Researcher: How does a nanobody grip a surface where greasy side chains lie among charged ones, many on loops? The target is a UPAR/Ly6 domain-containing protein from Percomorphaceae, possibly a single domain of it.

Target sequence: MKTVIFALLVLLATTQSEALRCKCGGTYRNCRDPVETCYGSNQACASVIITVGSRPSYFQSCMSLLDCNKLNRPGISTARCCTTDLCNR

Starting nanobody: QVQLVESGGGPVEAGGSLRLSCAASGRNLSNYYLAWFRQAPGKEREFLSVLSLSDGYTSIADSVKGRFTMSRDPAKITVYLQMNGLKPEDTAVYYCAAFRLPYGSSGGIDSLEEDWGQGTQVTVSS

Here is the predicted structure of the unmutated complex.
């Protein structure tokens, strides 16, 4: 009985870590932690280069996949969007 | 939300010049980039130029560098696309667009905002 209860608790703990985690950083972000847990559905890790402005800038963040894809704007910005933990190097 | 109205399009002979205008209105416009794009029939929309309303930075696509320039009226939120040496392949609908930076000074991520004008037709005859 104790062995089965322990195995169930381990399984429950492993199934509760479903939130995507992404790197947080870049010239526009004030990250408190280099890793950000994403909230909401259809989230992605983004790595964005903004080519407009006085100098190129970048950031890494959680965002919805839809928003991440919108940041692919020729001449303005490019974004790499991925959906595995910490994939936005 | 930004409202954009383009004007200045029309027919022009090859080698001629046109100046397009885009009047922008809305709140907090200083956080926006204004850009010109064009779309010829059967082709994908092509980036031409962008101007940052916060610091005045401008950039122009290599394909039109030397012929097109982008500028702003310092007293108004109006941007211009000066087009010189026009060619028949410049025939397209020209769009003004507004893009907000994904991160303002707040440090959070909001939904991205983009707004487009209705477009103005430029037709270059040979």

Modeller: It has to cover hydrophobic groups while leaving charges paired or in water. All structures here are computed, and every effect on binding is a judgment from a predicted interface, not a measurement. Numbering is sequential along each chain, not an antibody scheme. Each mutant is built on and compared with the reference, the best design so far.

Researcher: What does V50Y/Y103L/S111N do?

Modeller: In CDR2, V50 touches target V52. In CDR3, Y103 lies against target Y28 and F59, while S111 has no steady partner. The calculation strongly disfavors this mutant and gives no reliable pose. Tyrosine may be too bulky at 50.

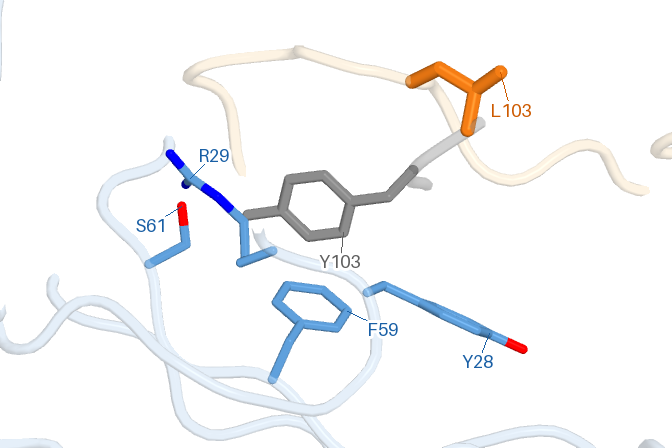
Y103L overlaid on the reference pose, with the old side chain gray, the new orange, and target Y28, R29 and F59 blue. Only one of the repeated predictions is pictured each time, with dashes for its possible hydrogen bonds; the text counts only contacts that most of the models share.

Researcher: And D55N/F99Q/P102I?

Modeller: D55 in CDR2 hydrogen-bonds to target S54. In CDR3, F99 meets target R73 and I76, and P102 meets target F59 and L71. The set is heavily disfavored. Its placement is uncertain, but polar glutamine may replace the ring poorly.

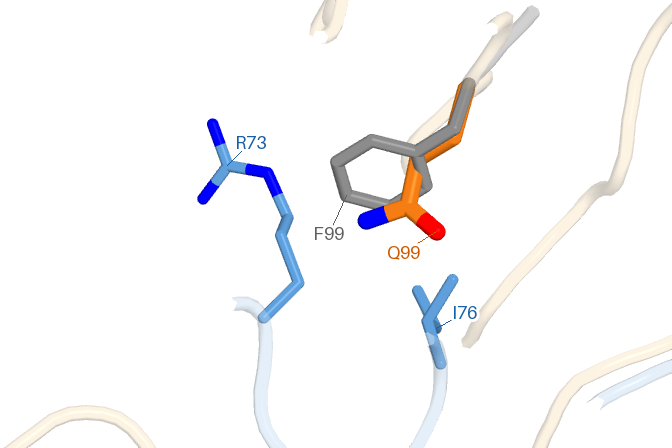
F99Q overlaid on the reference pose beside target R73 and I76.

Researcher: What about L101E/L112N, both in CDR3?

Modeller: L101 has no stable contact, whereas L112 rests on target D67 and L71. This pair is also strongly disfavored, with no dependable pose. Trading leucines for polar groups plausibly removes useful hydrophobic surface.

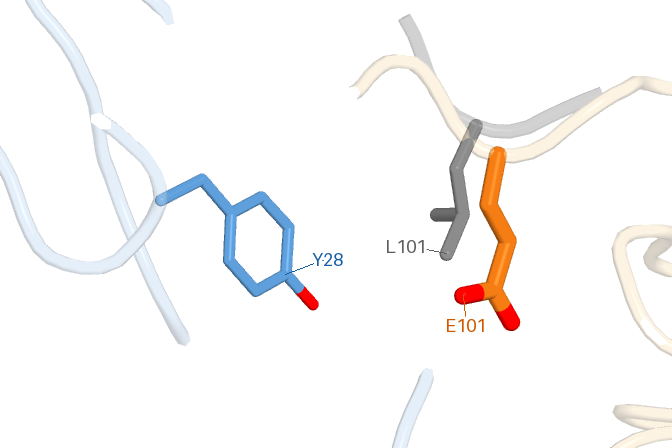
L101E overlaid on the reference pose near target Y28.

Researcher: How does F99S/S111R fare?

Modeller: It replaces the ring against target R73 and I76, along with the unpartnered serine. The calculation disfavors it and leaves the contacts unresolved. Serine probably covers too little at 99.

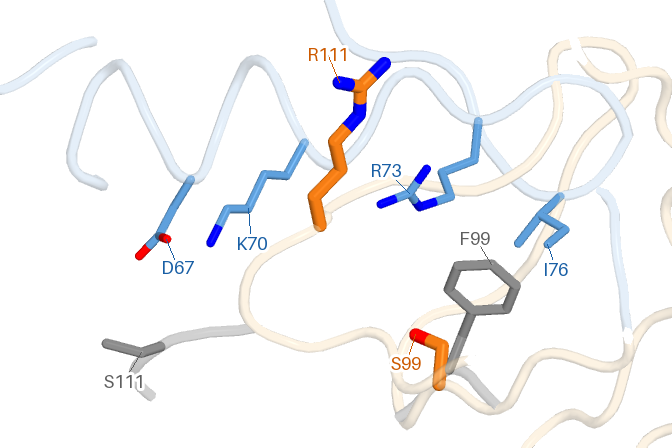
F99S/S111R overlaid on the reference pose, with target D67, K70, R73 and I76.

Researcher: And Y33M/F99D?

Modeller: Y33 in CDR1 touches target V52, and F99 covers target R73 and I76. The mutant is disfavored by a wide margin. No trustworthy pose emerges, though burying aspartate near isoleucine could be costly.

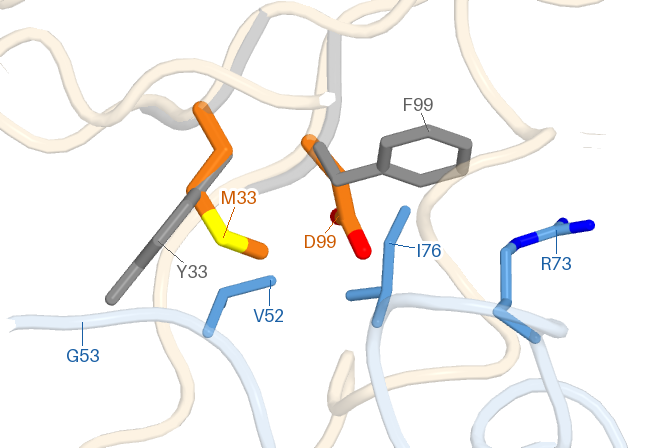
Y33M/F99D overlaid on the reference pose, with target V52, R73 and I76.

Researcher: What of R100G/Y103T/S111I?

Modeller: Only Y103 has steady partners, target Y28 and F59. The combination is disfavored and cannot be placed reliably. Threonine's shorter reach, or a loop loosened by glycine, could be responsible.

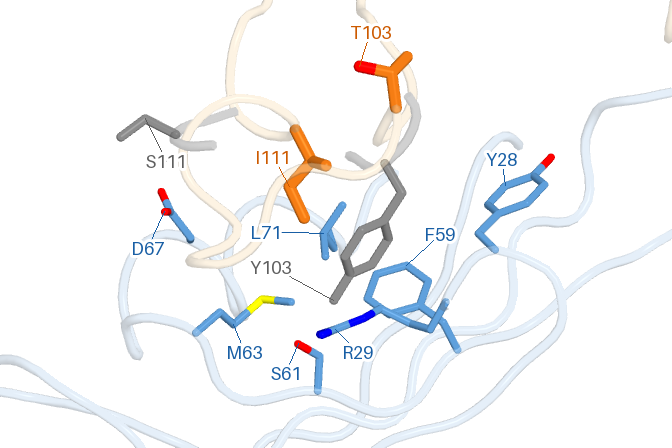
Y103T/S111I overlaid on the reference pose, with target Y28, F59, D67 and L71.

Researcher: And Y103K/G107A/E114R?

Modeller: Y103 contacts those same aromatics, G107 grazes target R29, and E114 in CDR3 forms a salt bridge with target R73. The calculation disfavors the change. The geometry is unclear, but arginine at 114 could turn attraction into repulsion.

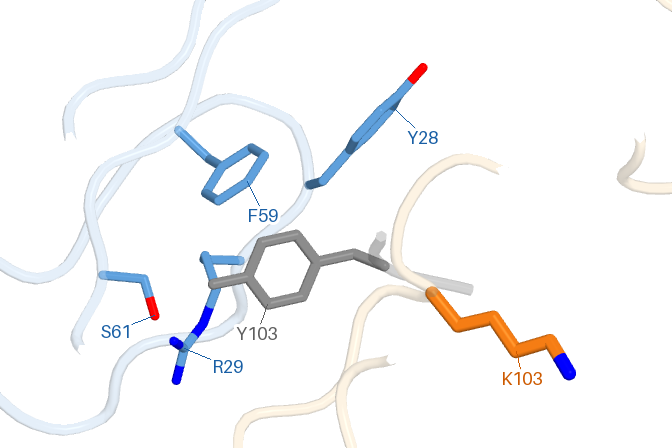
Y103K overlaid on the reference pose near target Y28, R29 and F59.

Researcher: What happens with D55G/L112T?

Modeller: D55 bonds to target S54, and L112 covers target D67 and L71. This mutant is disfavored, without a credible pose. The smaller replacements may give up both contacts.

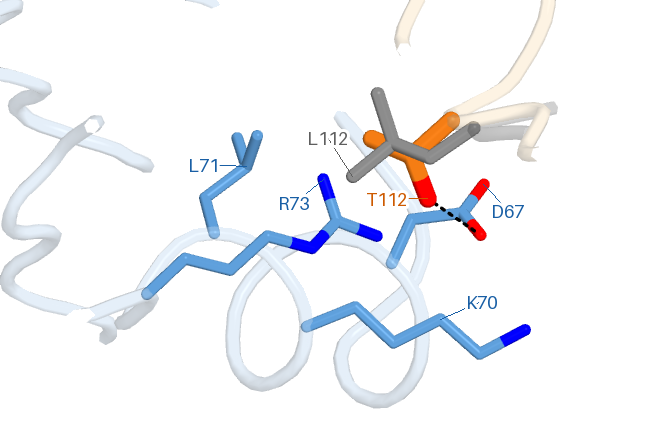
L112T with target D67, K70, L71 and R73.

Researcher: And Y33K/G107V/S111E?

Modeller: Y33 sits against target V52, G107 brushes target R29, and S111 lacks a partner. It comes out disfavored, and with no firm pose, contacts cannot say why.

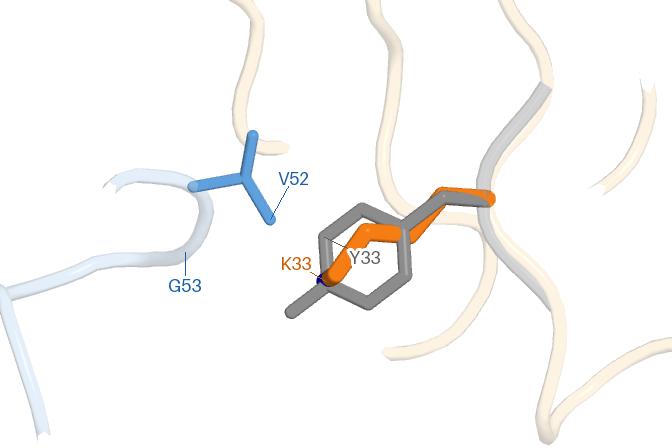
Y33K overlaid on the reference pose beside target V52 and G53.

Researcher: How about P102L/Y103F/L112S?

Modeller: Together the old residues cover target Y28, F59, D67 and L71. The calculation disfavors their replacement and settles on no clear arrangement. Phenylalanine keeps the ring, so losing proline's rigidity or leucine's bulk seems the likelier cause.

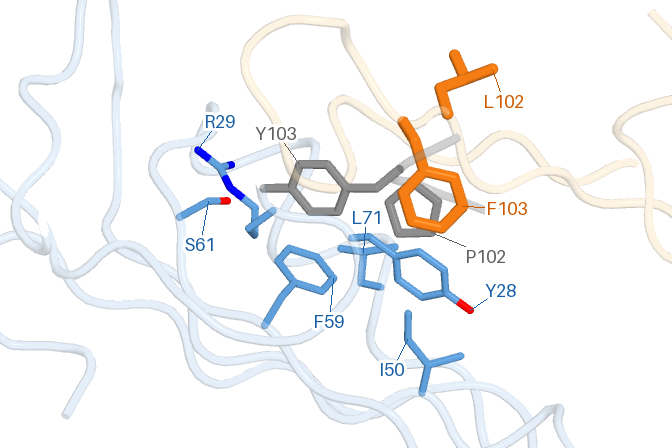
P102L/Y103F with target Y28, I50, F59 and L71.

Researcher: And Y33P/Y57S/P102V?

Modeller: Y33 touches target V52, Y57 in CDR2 lies along target V52 to S54, and P102 meets target F59 and L71. The trio is disfavored, its pose uncertain. Adding one proline and removing another might distort both affected loops.

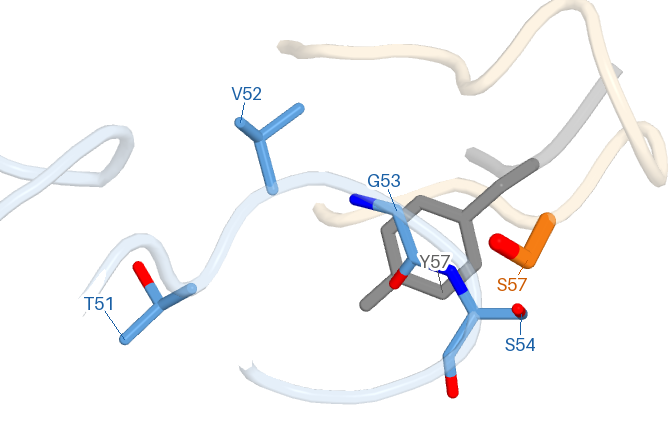
Y57S beside target T51, V52, G53 and S54.

Researcher: What does Y33L/F99M/Y103D give?

Modeller: These rings contact target V52, R73 with I76, and Y28 with F59, respectively. Replacing them is disfavored. New contacts cannot be assigned, but losing so much packing surface together may matter.

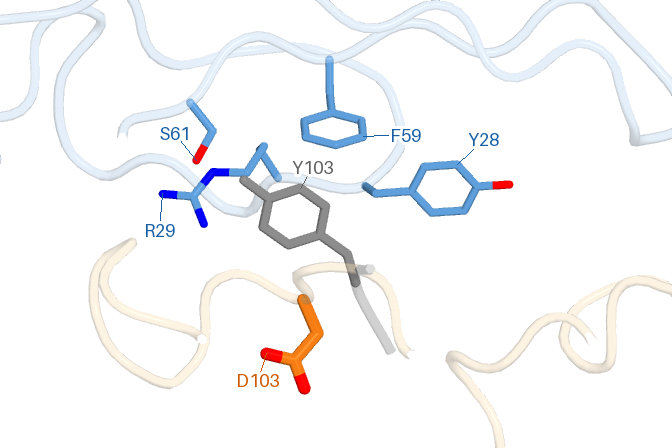
Y103D near target Y28, R29 and F59.

Researcher: And Y33A/S106D?

Modeller: Y33 leans on target V52, while S106 in CDR3 has no steady contact. The calculation strongly favors this mutant, which becomes the reference. A33 only grazes target V52, and D106 has no stable partner. However, the pose shifts: binder V50 gains target I76, and D55 bonds to the backbone of target S54. Removing the ring may let the nanobody reseat, though neither edit is isolated.

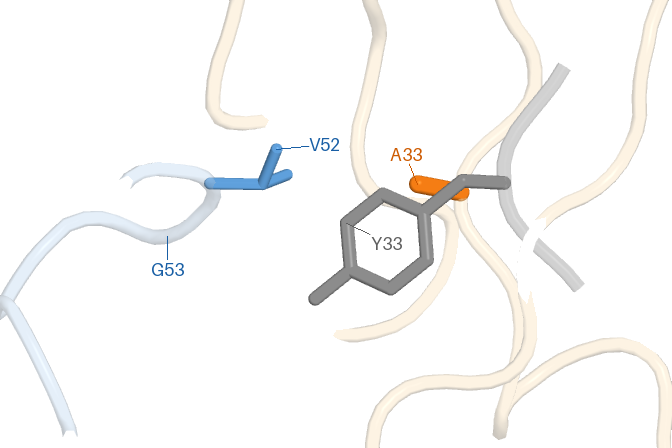
Y33A beside target V52 and G53.

Researcher: What about L101F/Y103R/D110T?

Modeller: In this reference, L101 touches target V52, Y103 touches target Y28, and D110 in CDR3 has no regular partner. The mutant is strongly favored, and all three edits carry forward. In another shifted pose, F101 nestles against target I50, L71 and S77, R103 keeps target Y28, and T110 skims target M63 and D67.

Binder D106 now forms a salt bridge with target R29, I109 reaches target Y28, and framework F37 meets target R73, while P102 loses target I50. The new ring may fill a hydrophobic patch, and removing an acid near target D67 may ease repulsion, but the credit cannot be divided.

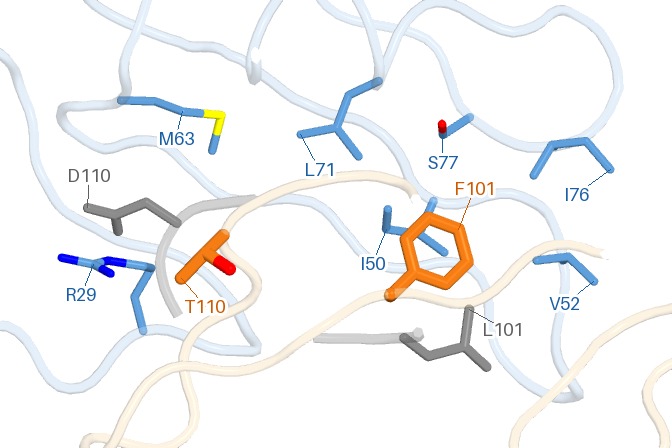
L101F/D110T with target I50, M63, L71 and S77.

Researcher: And V50L/G108S/I109F?

Modeller: V50 contacts target V52 and I76. In CDR3, G108 brushes target Y28 and R29, and I109 sits on target Y28, I50 and F59. The calculation heavily disfavors the set. The pose moves, L50 retains only target V52, S108 has no steady partner, and F109 meets target F59, M63 and L71. Binder F37 loses target R73, and Y57 loses target T51 and V52. Extra bulk probably disrupts a close fit.

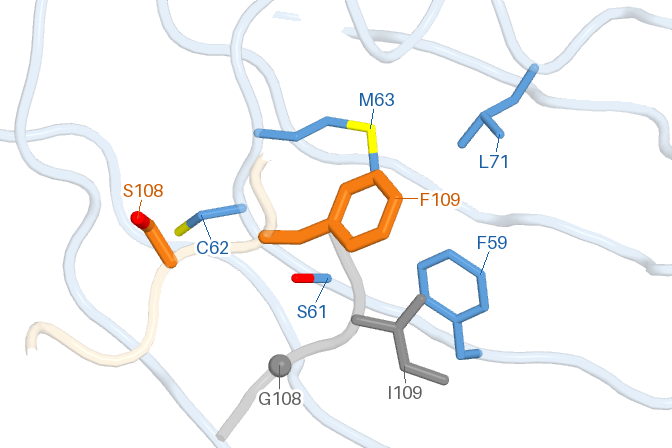
G108S/I109F near target F59, M63 and L71, with the reference overlaid on the new pose.

Researcher: How does V50F/G108M compare?

Modeller: Again V50 starts on target V52 and I76, with G108 grazing target Y28 and R29. This pair is strongly disfavored. F50 lies along target V52 to S54, and M108 reaches target R29, F59 and S61, but Y57 loses target T51 and V52. Both larger residues at 50 give up target I76, suggesting that valine fits better, although other edits accompany each.

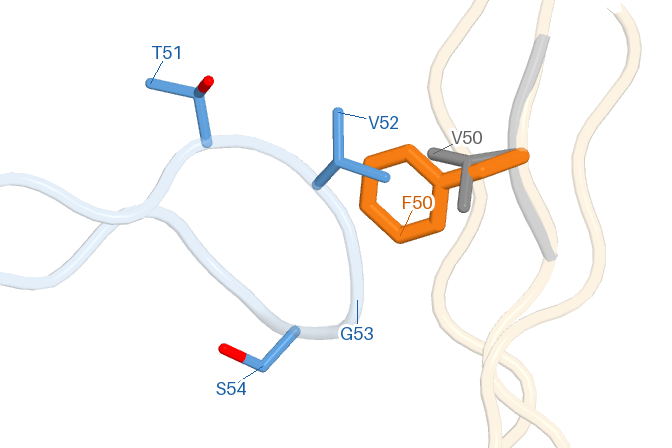
V50F beside target T51 to S54, with the reference overlaid on the new pose.

Researcher: And Y57S/T58I/T110L?

Modeller: Y57 bonds to the backbone of target T51 and lines target V52 to S54. Its neighbor T58 has no steady contact, and T110 skims target M63 and D67. The calculation is roughly indifferent, so the reference stays. S57 touches target G53 and S54, bonding to the latter's backbone, while I58 and L110 behave like their predecessors. One hydrogen bond may substitute for another.

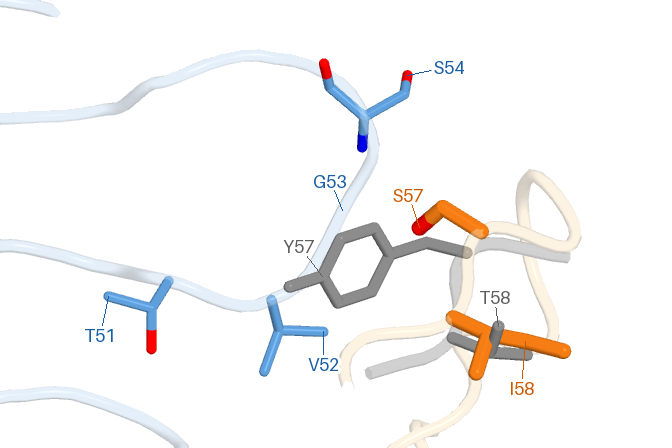
Y57S/T58I beside target T51 to S54.

Researcher: Which design is best overall?

Modeller: The one carrying Y33A/L101F/Y103R/S106D/D110T. It is strongly favored over the start, and its interface is confidently predicted.

Final nanobody: QVQLVESGGGPVEAGGSLRLSCAASGRNLSNYALAWFRQAPGKEREFLSVLSLSDGYTSIADSVKGRFTMSRDPAKITVYLQMNGLKPEDTAVYYCAAFRFPRGSDGGITSLEEDWGQGTQVTVSS

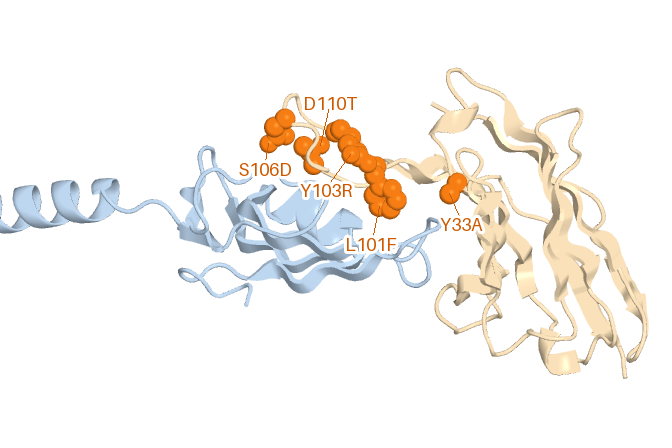
The final complex, with the target pale blue, the binder pale orange, and side chains that differ from the start as orange spheres.

Researcher: What does this target want from a binder?

Modeller: The predictions favor a hydrophobic center supplied by CDR3: F99 on target R73 and I76, F101 on target I50 and L71, I109 on target Y28, I50 and F59, and L112 on target K70, L71, R73 and I76. Compact V50 and the framework rings F37 and F47 extend it. Around that center, they favor polar partners: acidic D106 and E114 for target R29 and R73, and hydrogen bonds from D55 and S111 to target S54 and D67.

Alanine suits binder position 33, and in the later designs neither 57 nor 103 needs a ring. The calculation disfavors combinations that put polar residues at 99 or 112, reverse the charge at 114, or enlarge 50, 108 and 109. Because every mutant combines edits, these preferences for single positions remain inferences.